# Fitting a minibinder to ribosomal protein eL8/eL30/eS12/Gadd45

How does a small helical protein cover an oily patch ringed by charged and polar groups? Burying the patch is favorable, but any polar group cut off from water needs a new partner. That was the problem posed by this site on a ribosomal protein eL8/eL30/eS12/Gadd45 domain-containing protein.

The target sequence: MSKILEKSLKDAHKENQLTMGTKQVLNSIKNSKLIVLSQSVNKEIIEKIESDAKKEKVPLVNFQGTSVALGRLCGLQFRISTISFTSITDANIKSILKDTEAEKKND

The starting binder, 68 residues long: SLAERARDPVEEFKEEDPEKYSEKALEKDPKGIIKKAIERYKNIKNPSKEEKKVIKDHIKELEELLKQ

A model of the two together, with the target as the first chain:
Amino acid sequence: MSKILEKSLKDAHKENQLTMGTKQVLNSIKNSKLIVLSQSVNKEIIEKIESDAKKEKVPLVNFQGTSVALGRLCGLQFRISTISFTSITDANIKSILKDTEAEKKND
Amino acid sequence: SLAERARDPVEEFKEEDPEKYSEKALEKDPKGIIKKAIERYKNIKNPSKEEKKVIKDHIKELEELLKQ
């Protein structure tokens, strides 16, 4: 679990810098700095988000957990399958991407 | 079955109230459990404007299951 991802999500939520929900994220990819997908998103939706994110050059994180776990990580009172940052530093993006790649290799 | 389709939408409440949202309860009365989950979403306190949008979508998903 990336501690930087957790802190970034909770800080962004507090500052209203998150877009929440698959439809909302798809409709606002141009305004997104980083997209986070849970393991609960179906394959067709994942492919659409990946395609649009690549076109808009928005980095994408595959969160290694369910939508329930992602919701808890954000400090929400409900599950969420897809979320994006409207503001986040490049340094934190790089750290989050590095952390999530290490998690995939090790477990 | 309706119980199978409702399992994931109500899963998040299972830790909070394991008896109410158990697999056994869901198999016995899936429509009743779905209605309880809807009420649970309606009772979420002090949601922000963005959170209200997600809550509404979760409620709508459950309501569509009830129409099946």

Structures and outcomes alike were computed, with each replacement's effect inferred from a predicted interface rather than measured.

## The surface around target F78 and R79

At the start, binder helix 4 lay across target M20, F78 and I80, with the preceding loop beside target Q77. Binder E12, in helix 1, and E61, in helix 4, formed salt bridges with target R79.

Trial 1 combined E12P, V54M and E61P, and the result was expected to be a far weaker binder. It could not be placed reliably on the target. The prolines removed the acids that had paired with target R79 and may have distorted their helices, though neither effect could be separated from that of V54M.

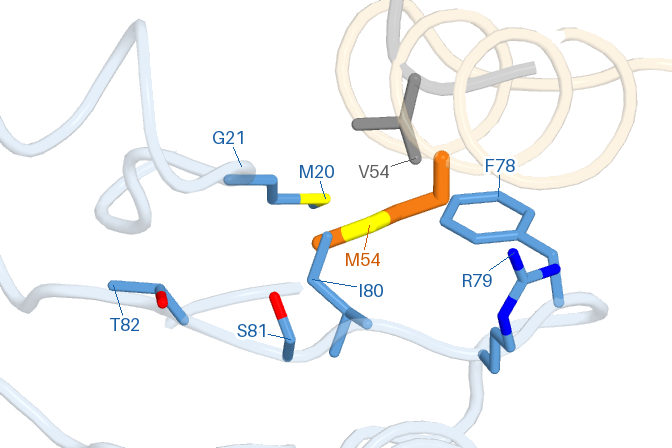
V54M, laid onto the earlier pose near target M20, F78 and I80, with the old side chain gray, the new one orange and target residues blue. These views use one predicted model apiece and draw its polar contacts as dashes; only those that persist from model to model count as bonds in the text.

Trial 2 made I33V, I44M and P47L, giving what was expected to be a stronger binder. Binder position 33, in helix 3, had no steady contact either way. In the loop, M44 rested against target Q77 and F78 as isoleucine had, and L47 newly grazed both. Extra nonpolar cover may have helped, but no replacement was tested alone. This became the current lead.

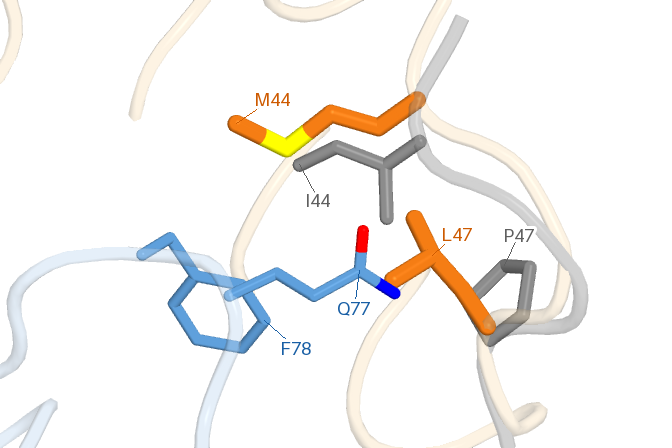
I44M and P47L beside target Q77 and F78.

With P9V, trial 3 was expected to yield a far stronger binder. Proline's backbone had hydrogen-bonded to target R79, which valine only brushed. Nearby, however, binder E11 gained hydrogen bonds to target T66 and, through its backbone, R72. Removing proline perhaps let helix 1 settle more favorably, even though binder R5 now approached the like-charged target R79. V9 was carried forward.

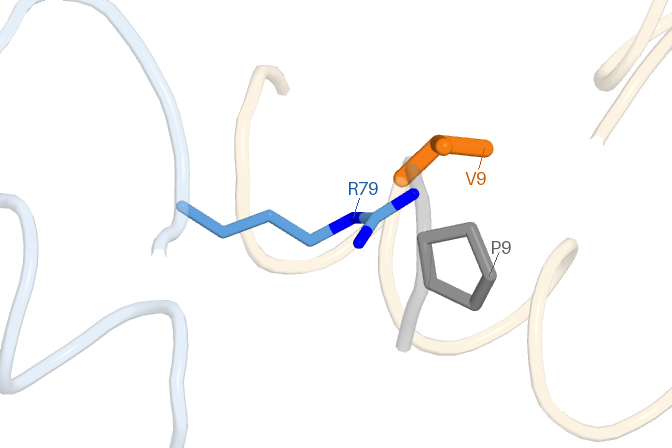
P9V near target R79, with the old binder laid onto the new pose.

Trial 4, N46L, left the expected binding about the same. Either side chain at this loop position merely skimmed target Q77, so leucine probably had little to bury. It was not kept.

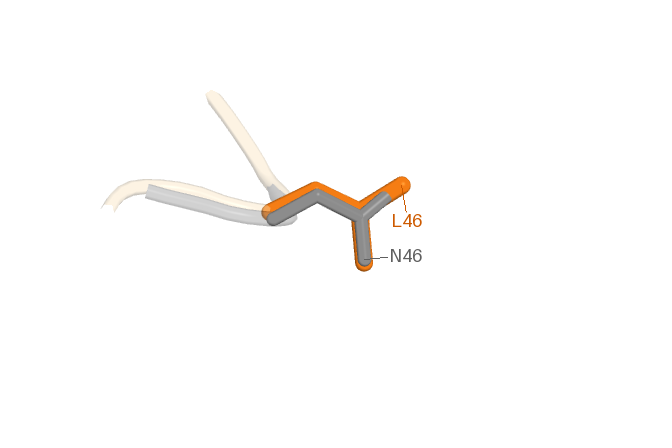
N46L, with no target residue close enough to draw.

Trial 5 brought together V9K, V54S and I55R, and a much weaker binder was expected. No dependable arrangement of the complex emerged. Binder V54 had nestled among target M20, F78 and I80, with I55 also against that phenylalanine, so polar side chains plausibly suited this patch poorly. V9K may have contributed too.

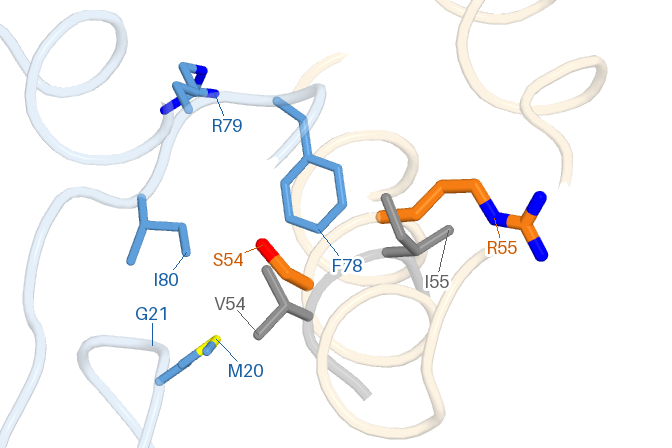
V54S and I55R near target M20, F78 and I80.

Y41D, S48G and V54F, in trial 6, were also expected to make a far weaker binder. Its placement was uncertain. Phenylalanine may have crowded valine's space, but the binder also lost a helix 3 tyrosine bordering target F78 and R79, and gained a flexible loop glycine.

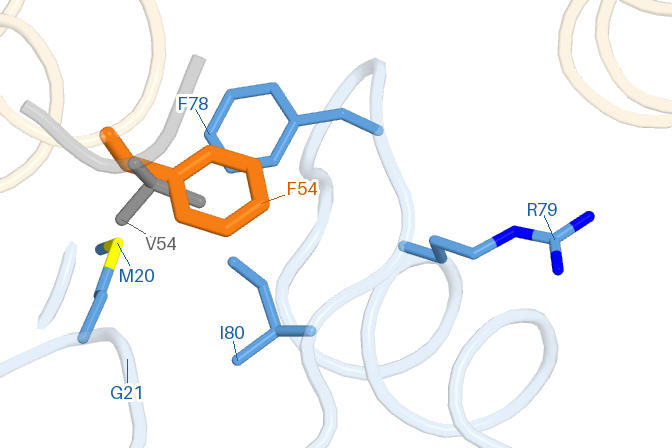
V54F near target M20, F78 and I80.

Trial 7 introduced M44F, L47G and H58Y; the expectation was a much weaker binder. F44 and Y58 preserved their predecessors' contacts, including the hydrogen bond from position 58 to the backbone of target R79. Glycine gave up leucine's light touch on target Q77 and F78, while distant binder E11 lost its hold on target T66, V68 and R72. The binder may have shifted, with no single replacement clearly responsible.

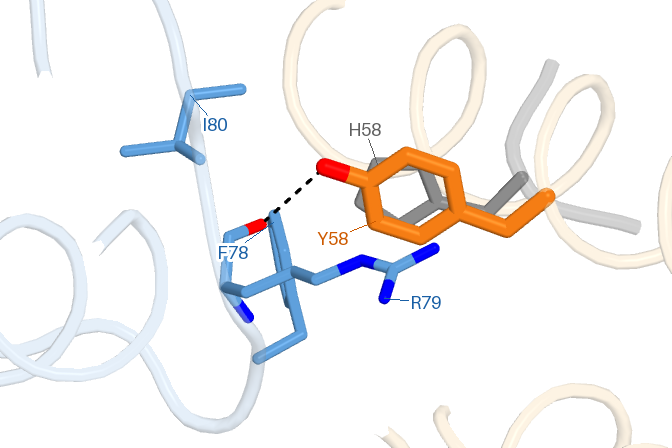
H58Y beside target F78, R79 and I80.

## The polar rim

Trial 8 changed one helix 1 residue, D8K, and was expected to give a far weaker binder. Aspartate had made only glancing contact with target V68 and R79, yet the lysine variant had no reliable placement. Charge acts at a distance, so a positive group near that arginine may have been repelled.

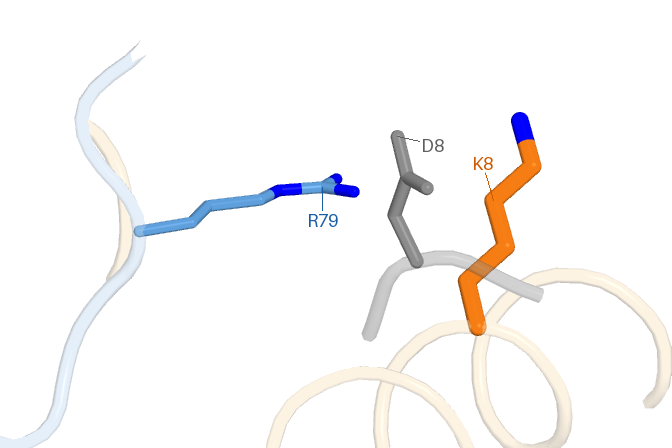
D8K near target R79.

Trial 9 changed one helix 4 residue, E50K, and a stronger binder was expected. Glutamate had hardly reached target N16 and M20. Lysine hydrogen-bonded to target N16 and the backbone of L18, and lay against M20. Both of its parts seemed useful: an amine to donate hydrogen bonds, and a hydrocarbon stem to cover methionine. K50 joined the current lead.

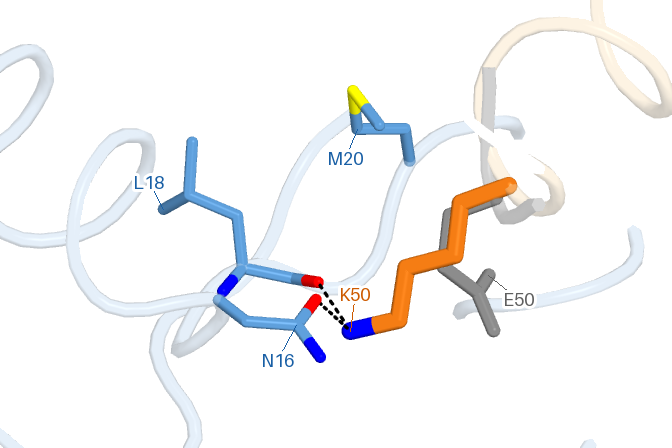
E50K with target N16, L18 and M20.

In trial 10, V9L, E11D and E15H produced what was expected to be a much weaker binder. Binder E11 had hydrogen-bonded to target T66 and leaned on T66 and V68; aspartate made only a backbone hydrogen bond to target R72. L9 had no steady contact, and position 15 remained peripheral. Aspartate's shorter reach was a plausible cause, though not an isolated one.

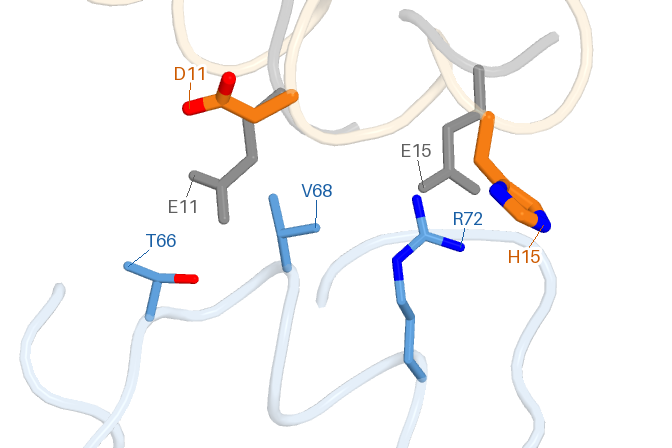
E11D and E15H near target T66, V68 and R72.

The E12W variant of trial 11 was expected to be a far weaker binder. Tryptophan touched more of the target, adding G71, L76 and Q77. But it surrendered glutamate's salt bridge to target R79 and hydrogen bond to that residue's backbone, and binder E11 lost target T66. Broader contact apparently could not repay those polar pairings.

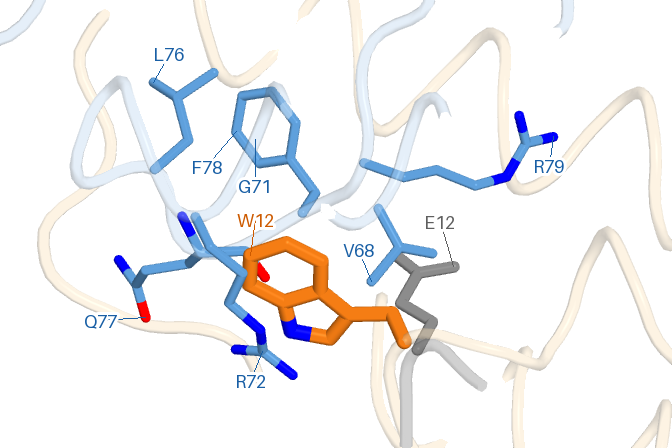
E12W among target V68, R72, Q77, F78 and R79.

## The hydrophobic patch and its surroundings

Trial 12 made E51F in helix 4, and a much weaker binder was expected. Glutamate had hydrogen-bonded to target H13 while lying against target M20, L76 and F78. Phenylalanine could not supply that bond and may have been too bulky, but the modelled complex was too uncertain to tell.

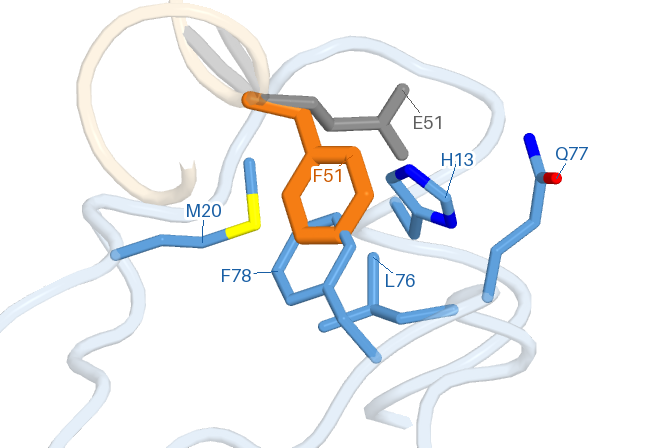
E51F, laid onto the earlier pose near target H13, M20, L76 and F78.

Together, K50N, E51N and V54E in trial 13 were expected to make a far weaker binder. N50 lost lysine's hydrogen bonds, N51 still bonded to target H13 but no longer reached L76, and E54 lost target M20 while putting a charge against target F78 and I80. Shorter reach and charge on an oily surface could both have mattered.

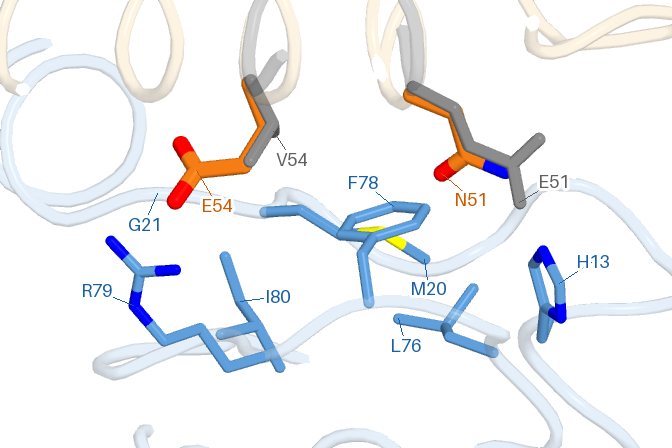
E51N and V54E near target H13, M20, L76, F78 and I80.

After K36F in trial 14, the binder was expected to be about as strong as the current lead. Neither side chain at this helix 3 position steadily met the target, and the replacement was dropped.

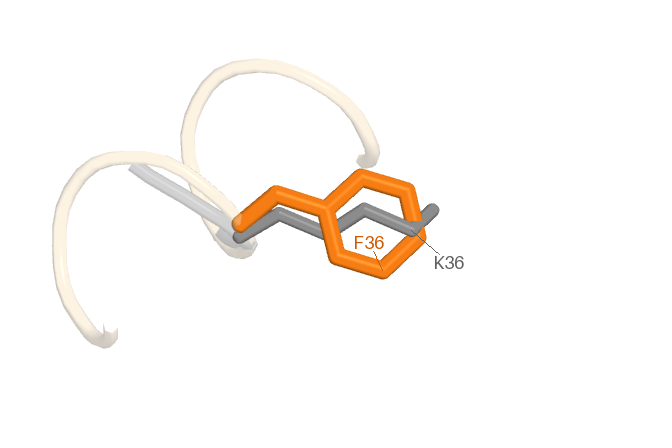
K36F, with no target residue within drawing range.

Trial 15 tested I55R alone, which was expected to give a much weaker binder. Isoleucine had pressed against target F78, whereas arginine found no lasting contact. Binder L47 also left that ring, and its new contact with binder H58 apparently did not compensate. This replacement might therefore have been enough to explain trial 5.

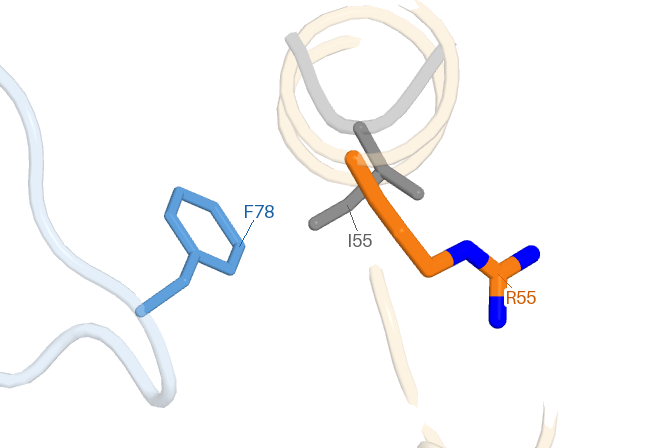
I55R beside target F78.

For L47Y, in trial 16, the expectation was a far weaker binder. Tyrosine kept leucine's contact with target F78 and added a hydrogen bond to target Q77. However, that glutamine lost its contact with binder M44 and its hydrogen bond with the backbone of binder K45. The larger ring seemingly disturbed the loop's fit.

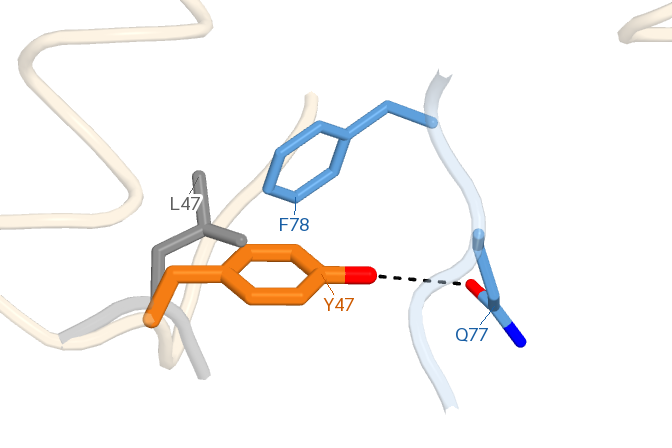
L47Y beside target Q77 and F78.

Trial 17, E51A, was expected to yield a much weaker binder. Alanine retained only target F78, losing the H13 hydrogen bond and the M20 and L76 contacts. Binder K45, L47 and K50 lost contacts as well. Taken with the phenylalanine and asparagine variants, this suggested that position 51 needed both glutamate's length and its polar tip.

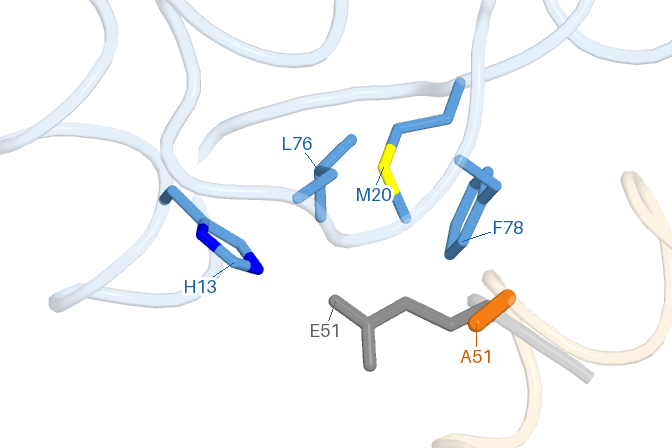
E51A near target H13, M20, L76 and F78.

## The interface as a whole

The best design came from trial 9 and carried P9V, I33V, I44M, P47L and E50K. It was expected to be a far stronger binder than the start.

Its sequence: SLAERARDVVEEFKEEDPEKYSEKALEKDPKGVIKKAIERYKNMKNLSKKEKKVIKDHIKELEELLKQ

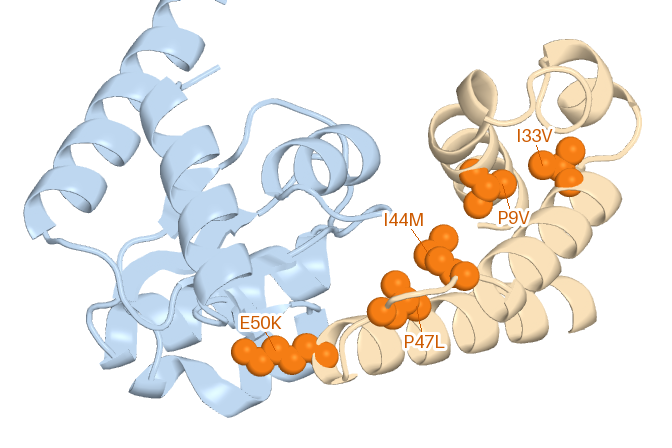
The final complex, with the target pale blue, the binder pale orange and side chains that differ from the start as orange spheres.

So what did this target want? The predictions favored aliphatic cover for target F78, supplied by binder M44, L47, V54 and I55, with the compact V54 also meeting target M20 and I80. Single replacements supported L47 and I55; positions 44 and 54 changed only alongside others.

Around that patch, they favored polar side chains with enough reach: binder E12 for target R79, E51 for target H13, K50 for target N16 and L18, and probably E11 for target T66. Binder Y41, H58 and E61 also engaged target R79. In binder helix 1, valine was preferred to proline at position 9, and aspartate to lysine at position 8.

The predictions argued against adding charge over target F78, trimming binder E51, or placing aromatic rings at binder positions 12, 47 and 51, where even a new contact could come at the expense of better ones.